# Editing a nanobody against MoaD

The target is the molybdopterin synthase subunit MoaD from Acidiphilium.

Target sequence: MKILYFAWLRERIGHAEDTIDPPDSVTTIGEMTEYLAGLSPAHQRAFANRDAIKTALDQVFAPPETPLGDARELAYFPPFTGG

Starting nanobody, numbered sequentially along the chain: QVQLVESGGGLAKPGGSLRLSCVATGTDLDYSILGWYRQAPGKDRELVAEILADGEAYYADSVKGRFTISRDDAKNAVYLQMSDLKSEDTAVYYCNILLQEEIEGILYLIEYWGQGTRVTVSS

Backbone model:
Amino acid sequence: MKILYFAWLRERIGHAEDTIDPPDSVTTIGEMTEYLAGLSPAHQRAFANRDAIKTALDQVFAPPETPLGDARELAYFPPFTGG
Amino acid sequence: QVQLVESGGGLAKPGGSLRLSCVATGTDLDYSILGWYRQAPGKDRELVAEILADGEAYYADSVKGRFTISRDDAKNAVYLQMSDLKSEDTAVYYCNILLQEEIEGILYLIEYWGQGTRVTVSS
């Protein structure tokens, strides 16, 4: 699975993408986010405030409870609007 | 065709101030994330400041309290007010726009970059 980072997330992590083969225990977007947060101190810092992060699974907005299924990519980006 | 034009760079003394401007043509800034990045010689590009469509701003730790980002969507512009300048602020500063478009249910995240404006801080 390709993980894409945009804007300040990309800058805090230090690169624009990761390629992840998730363990069997990682089945939702939220579980993937916890897994990614553990990869490095940079990832941990980038994912510290989940309210500041939106996700899209295969280019469709998806909330954290969404199953990963056979999706090819997961994008992380800041909210474009606060309201 | 989207174009970003930065201006306002130049030479400043330590402790001085500069105001950078970036004007966009070929797109509206509505529902965009606007940013200023910088690249010093021999270093990787880094985020300086970023402002959301609702005006909420985020800053790199190295500039927090000294720099202010703002946006004027009516003028299609983003600004960076730089105060208390230091020699380590010397870099080429780039304007960035991250746009979100949704077409037939498919989300597209699209970035545009300016050509850069040089800031030099020396006595």

All structures and binding effects described here are computed predictions, not measurements.

## Tyr31Ile and Leu98Trp

Q: Do Tyr31Ile and Leu98Trp make the binder–target association less stable?

A: Yes, it is predicted to become less stable. In CDR1, Tyr31 rests against target Thr81, which isoleucine only grazes. In CDR3, Trp98 meets the same target rings as leucine, Phe6 and Phe80, so its bulk finds no new partner. Binder Glu50 also leaves target Trp8 for Ala7 and Arg10. The starting design remains the parent.

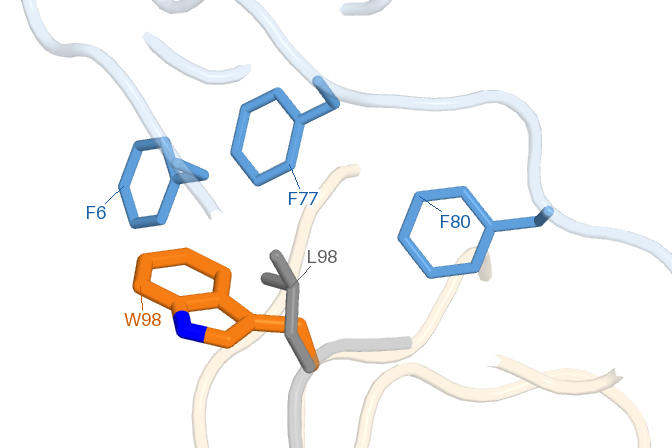
Leu98Trp beside target Phe6, Phe77 and Phe80, with the old binder overlaid on the new pose, the old side chain gray, the new one orange and target residues blue. Only one of the repeated predictions is pictured each time, with dashes for its possible hydrogen bonds; the text counts only contacts that most of the models share.

## Tyr31His and Leu107Phe

Q: Is binding gained or reduced with Tyr31His and Leu107Phe?

A: Neither; predicted binding is about the same. Position 31 moves from target Thr81 to Gly82. In CDR3, Phe107 keeps leucine's contact with target Phe61, loses Phe77, and pairs its backbone with Phe61 instead of Gln59. These exchanges may cancel out. Neither edit is kept.

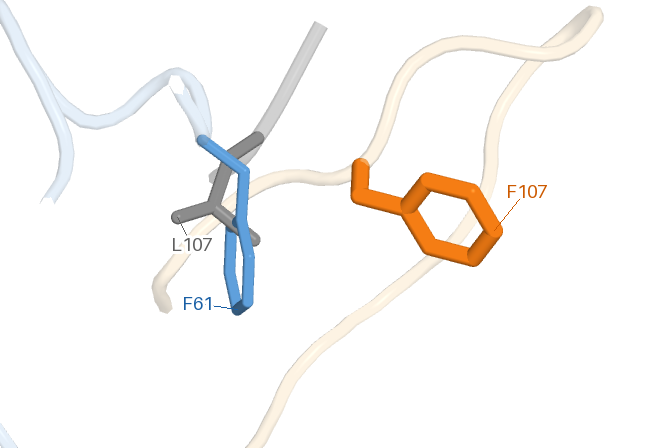
Leu107Phe beside target Phe61, with the old binder overlaid on the new pose.

## Gln100Met, Gly105Leu and Ile106His

Q: What do Gln100Met, Gly105Leu and Ile106His do to target engagement?

A: Probably very little. All three CDR3 positions keep their target partners: Phe61 and Phe80 for Met100, Gln59 for His106, and a faint touch of Gln59 and Val60 for Leu105. The parent stays.

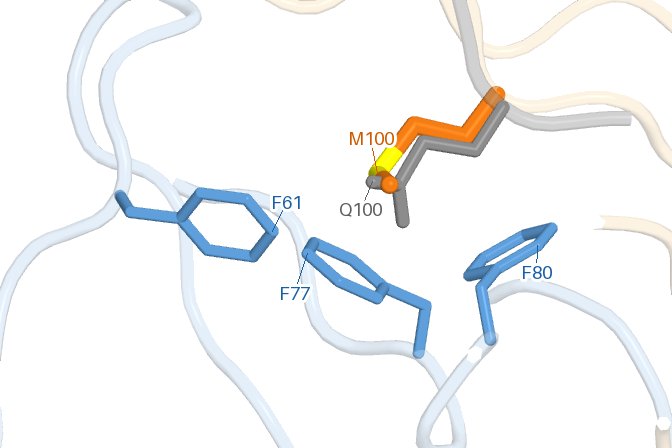
Gln100Met among target Phe61, Phe77 and Phe80.

## Ile106Met and Glu111Asp

Q: Do Ile106Met and Glu111Asp destabilize the association?

A: No, computed stability is about the same. Met106 lies against target Gln59 as isoleucine does. At CDR3 position 111, the shorter aspartate preserves the negative charge and the salt bridge to target Arg10. The edits are not carried forward.

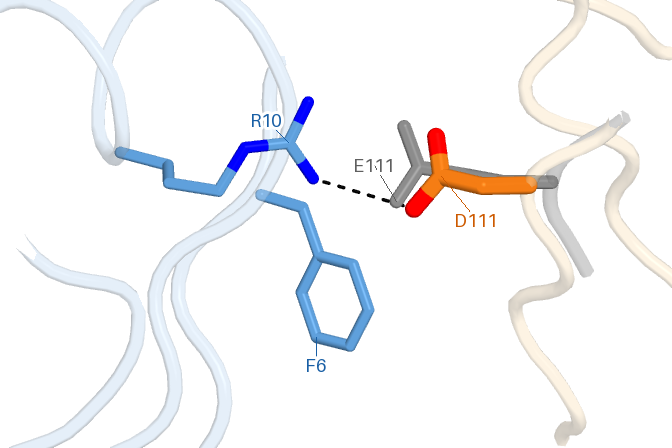
Glu111Asp near target Phe6 and Arg10.

## Gln100Met, Ile110Val and Glu111Gln

Q: Is binding gained or reduced with Gln100Met, Ile110Val and Glu111Gln?

A: Neither; it is predicted to stay roughly level. Met100 retains target Phe61 and Phe80, and position 110 has no lasting contact either way. Neutral Gln111 loses the salt bridge to target Arg10, but the pose shifts and binder Glu50 forms one instead, which may compensate. The parent is unchanged.

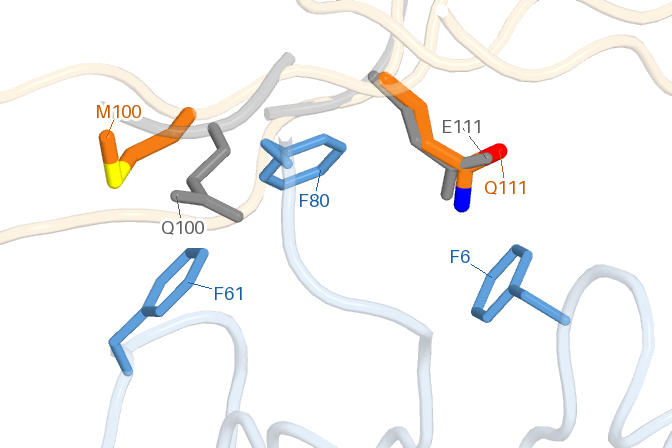
Gln100Met and Glu111Gln near target Phe6, Phe61 and Phe80, with the old binder overlaid on the new pose.

## Glu50Thr and Leu98Thr

Q: How do Glu50Thr and Leu98Thr affect target engagement?

A: Engagement is probably weaker. In CDR2, Thr50 still touches target Trp8 but lacks glutamate's hydrogen bond to its backbone. Thr98 keeps target Phe80 and loses Phe6, suggesting that a short, polar side chain covers these rings less well than leucine. Both edits are dropped.

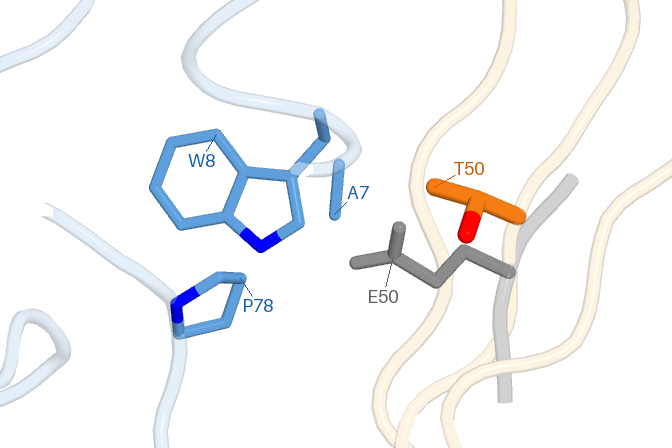
Glu50Thr near target Ala7, Trp8 and Pro78.

## Leu52Asp, Leu99Gly and Tyr108Met

Q: Do Leu52Asp, Leu99Gly and Tyr108Met make the association less stable?

A: No, it is predicted to become more stable. In CDR3, Tyr108 only brushes target Gln59, whereas flexible methionine settles against both Gln59 and Val60. Asp52 in CDR2 gives up leucine's faint contact with target Pro78 and Pro79, and position 99 stays at the fringe of Phe80. Met108 offers a plausible explanation, but no edit is isolated. This variant becomes the parent.

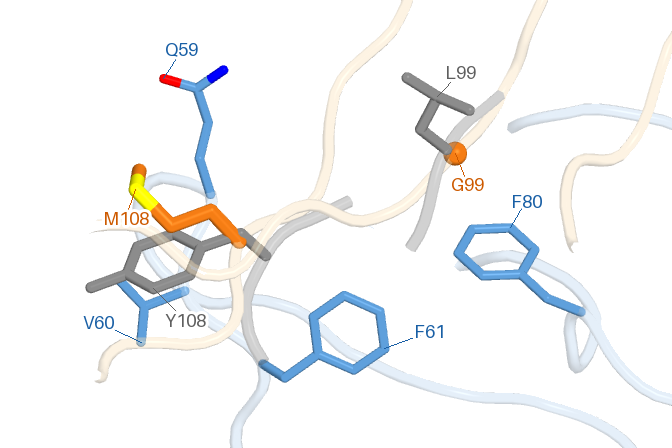
Tyr108Met and Leu99Gly near target Gln59, Val60, Phe61 and Phe80, with the old binder overlaid on the new pose.

## Glu50Phe and Leu98Glu

Q: Is binding gained or reduced with Glu50Phe and Leu98Glu?

A: Greatly reduced, by prediction. In the parent, Glu50 lies against target Trp8 and Leu98 against Phe6 and Phe80. The variant cannot be placed reliably, so its contacts are unknown. A bulky ring might crowd Trp8, and a charge would be costly to bury among phenylalanines. The parent stays.

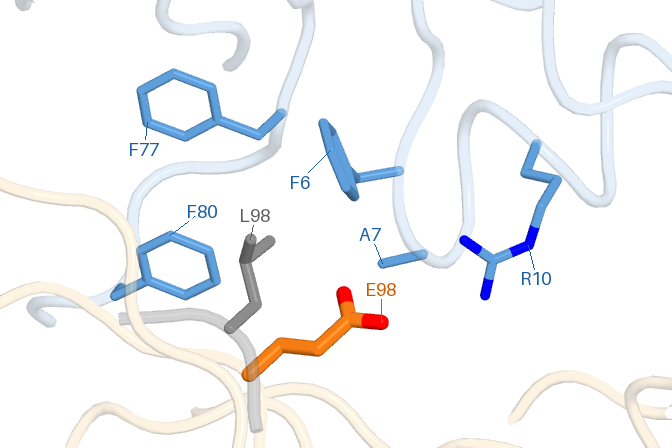
Leu98Glu with target Phe6, Ala7, Arg10, Phe77 and Phe80.

## Tyr31Ile and Glu102Asp

Q: What follows for target engagement from Tyr31Ile and Glu102Asp?

A: Probably much stronger engagement. In this parent, Tyr31 only skims target Phe80, while Ile31 makes firm hydrophobic contact with it. CDR3 position 102 has no persistent contact before or after, though an indirect effect is possible. Tyr31Ile fared differently alongside Leu98Trp, so its value may depend on its surroundings. Both edits enter the new parent.

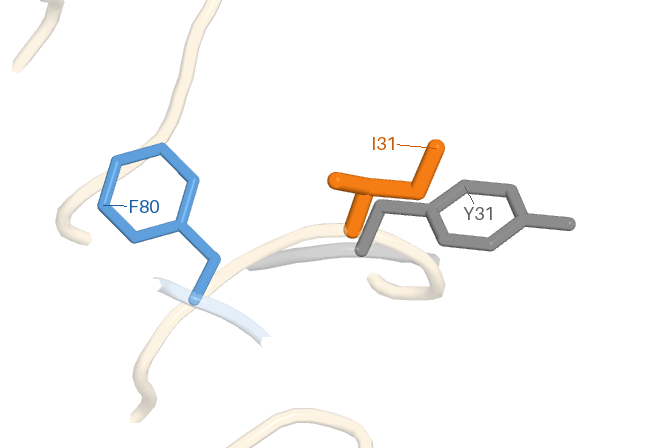
Tyr31Ile beside target Phe80.

## Tyr58Phe, Gln100Met and Met108Tyr

Q: Do Tyr58Phe, Gln100Met and Met108Tyr destabilize the association?

A: Yes, modelled stability falls. In CDR2, Phe58 keeps tyrosine's contacts with target Trp8 and Glu11 but lacks the hydroxyl that hydrogen-bonds to Glu11. Positions 100 and 108 keep their partners, making that bond a plausible cause. None of the edits is kept.

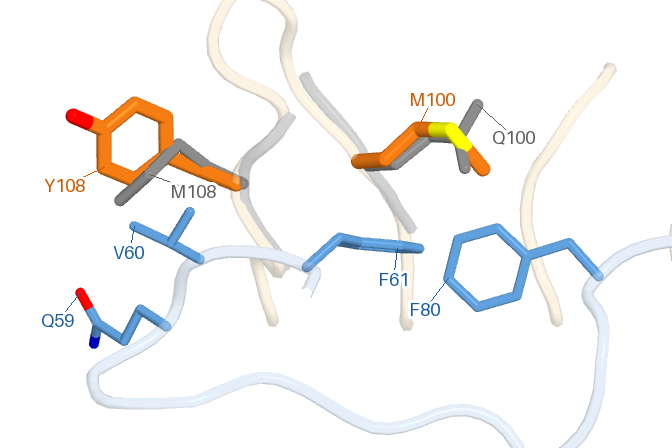
Met108Tyr and Gln100Met near target Gln59, Val60, Phe61 and Phe80.

## Tyr58Phe and Met108Tyr

Q: Is binding gained or reduced with just Tyr58Phe and Met108Tyr?

A: Sharply reduced, in the prediction. The hydrogen bond to target Glu11 goes again. Tyr108 now holds target Val60 without Gln59, and binder Ile31 loses Phe80. This variant differs from the previous one only in lacking Gln100Met, so methionine seems to soften the loss here. The parent stays.

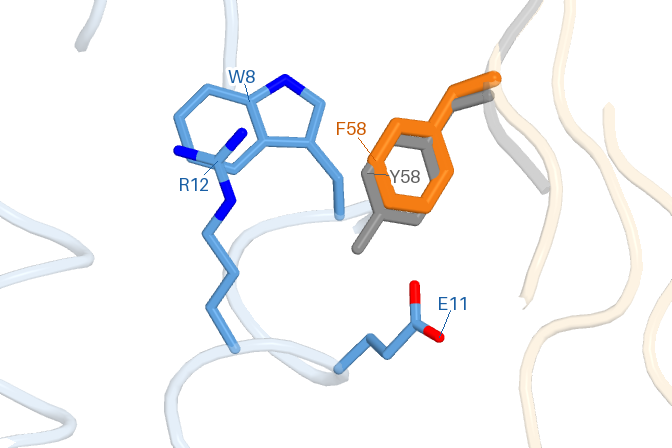
Tyr58Phe beside target Trp8, Glu11 and Arg12.

## Leu107Arg and Glu111Gln

Q: What do Leu107Arg and Glu111Gln mean for target engagement?

A: Probably far weaker engagement. Arg107 preserves the contact and backbone pairing with target Phe61, and Gln111 touches Phe6 as this parent's glutamate does. The losses appear elsewhere: binder Ile31, Leu47 and Leu109 part from target Phe80, Glu11 and Phe6, respectively. Contacts at the edited sites do not explain why. Both edits are discarded.

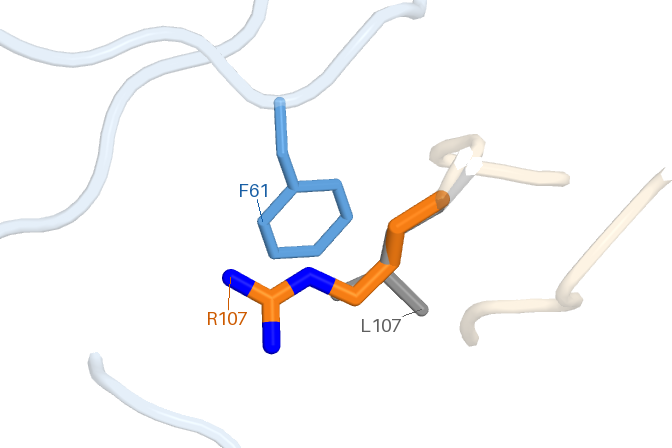
Leu107Arg beside target Phe61.

## Glu50Gly and Met108Arg

Q: Do Glu50Gly and Met108Arg make the association less stable?

A: No, predicted stability rises. Gly50 gives up glutamate's contact with target Ala7 and hydrogen bond to the Trp8 backbone, and hardly reaches Trp8. Binder Ile33 in CDR1 now meets that tryptophan, suggesting that removing the side chain makes room for hydrophobic contact. Arg108 keeps target Val60 but loses Gln59. The pair is carried into the new parent.

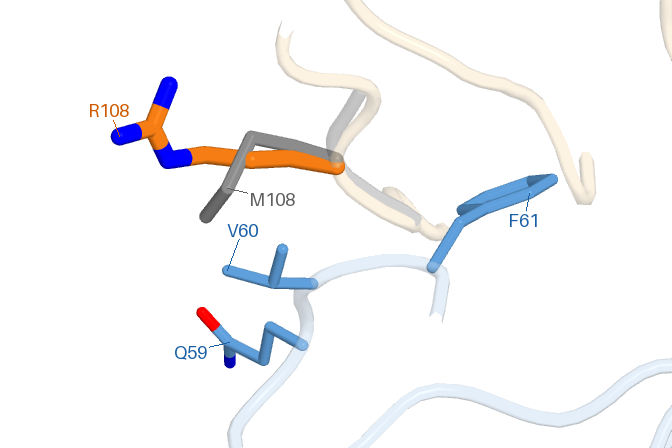
Met108Arg near target Gln59, Val60 and Phe61.

## Ile33Glu, Arg108Ser and Leu109Phe

Q: Is binding gained or reduced with Ile33Glu, Arg108Ser and Leu109Phe?

A: Predicted binding is greatly reduced, and the pose shifts. Glu33 hydrogen-bonds to the target's Trp8 backbone but abandons Pro78 and Phe80. Ser108 loses target Val60. In CDR3, Phe109 gains target Phe80 but loses Ala56, Phe61 and the backbone pairing with Gln59. New hydrogen bonds from CDR1 apparently cannot replace the lost hydrophobic fit. The parent stays.

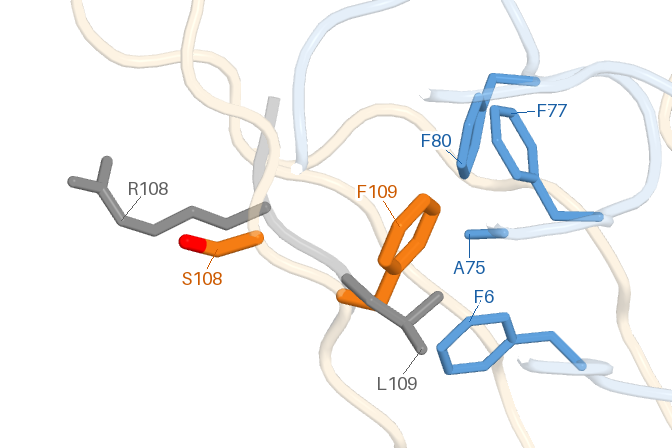
Leu109Phe and Arg108Ser with target Phe6, Ala75, Phe77 and Phe80, with the old binder overlaid on the new pose.

## Gly50Glu and Gln100Met

Q: How do Gly50Glu and Gln100Met affect target engagement?

A: Engagement is probably much weaker. Glu50 recovers its hydrogen bond to the target's Trp8 backbone, but binder Ile33 loses Trp8, and framework Tyr37 loses its bond to the target's Ala7 backbone. Met100 keeps target Phe61 and Phe80 and showed no clear cost earlier, so glutamate is the likelier cause. Neither edit is kept.

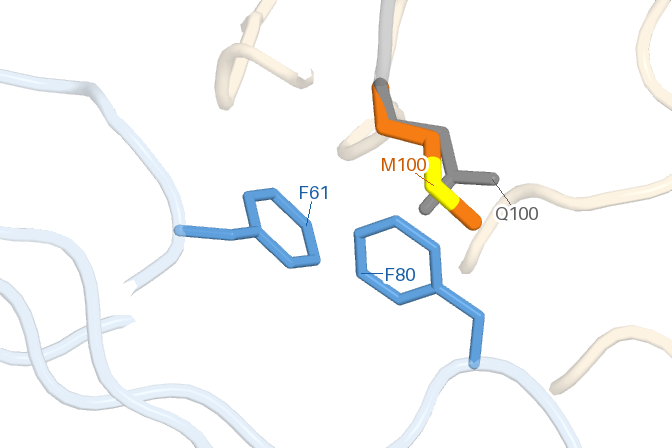
Gln100Met beside target Phe61 and Phe80.

## Tyr58Phe and Leu109Val

Q: Do Tyr58Phe and Leu109Val destabilize the association?

A: Yes, it is predicted to be far less stable. Phe58 again lacks the hydrogen bond to target Glu11. Val109 retains target Ala56, Phe61, Phe77 and the backbone pairing with Gln59, but the shorter side chain misses Phe6. Either loss could matter, and the parent stays.

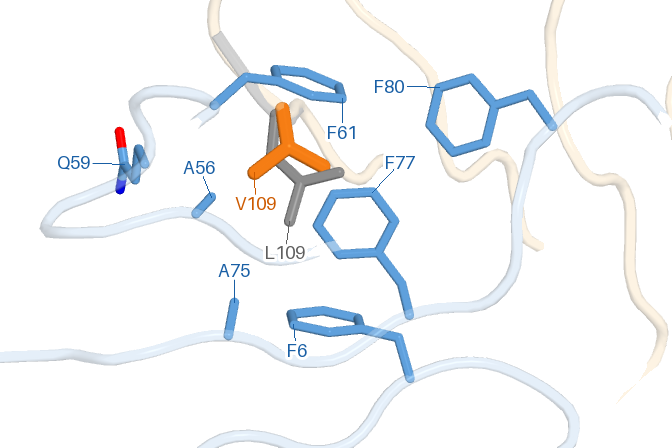
Leu109Val among target Phe6, Ala56, Gln59, Phe61, Ala75, Phe77 and Phe80.

## The resulting design

The best design overall is the variant made with Glu50Gly and Met108Arg. Relative to the start, it carries Tyr31Ile, Glu50Gly, Leu52Asp, Leu99Gly, Glu102Asp and Tyr108Arg. It is predicted to bind far better, with a confidently modelled interface.

Final sequence: QVQLVESGGGLAKPGGSLRLSCVATGTDLDISILGWYRQAPGKDRELVAGIDADGEAYYADSVKGRFTISRDDAKNAVYLQMSDLKSEDTAVYYCNILGQEDIEGILRLIEYWGQGTRVTVSS

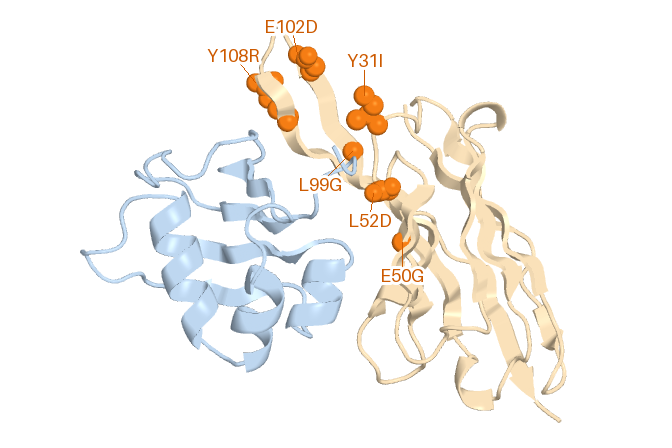
The whole final complex, with the target pale blue, the binder pale orange and side chains that differ from the start as orange spheres.

## What MoaD wants from a binder

Because the edits came in groups, preferences at single positions are inferences. The predictions favor medium-sized aliphatic side chains against the target's aromatic surface of Phe6, Trp8, Phe61, Phe77 and Phe80: isoleucine at binder positions 31 and 33, and leucine at 98, 107 and 109. The backbones of binder residues 107 and 109 pair with target Phe61 and Gln59.

Near target Trp8, they favor glycine at binder position 50 and tyrosine at 58, whose hydroxyl reaches Glu11. Position 108 appears to suit a long, flexible methionine or arginine against target Val60, while 100 and 106 seem tolerant.

The predictions argue against charges at binder positions 33, 98 and 107, larger or smaller replacements for Leu98 and Leu109, removing the Tyr58 hydroxyl, and refilling the space at position 50 with glutamate.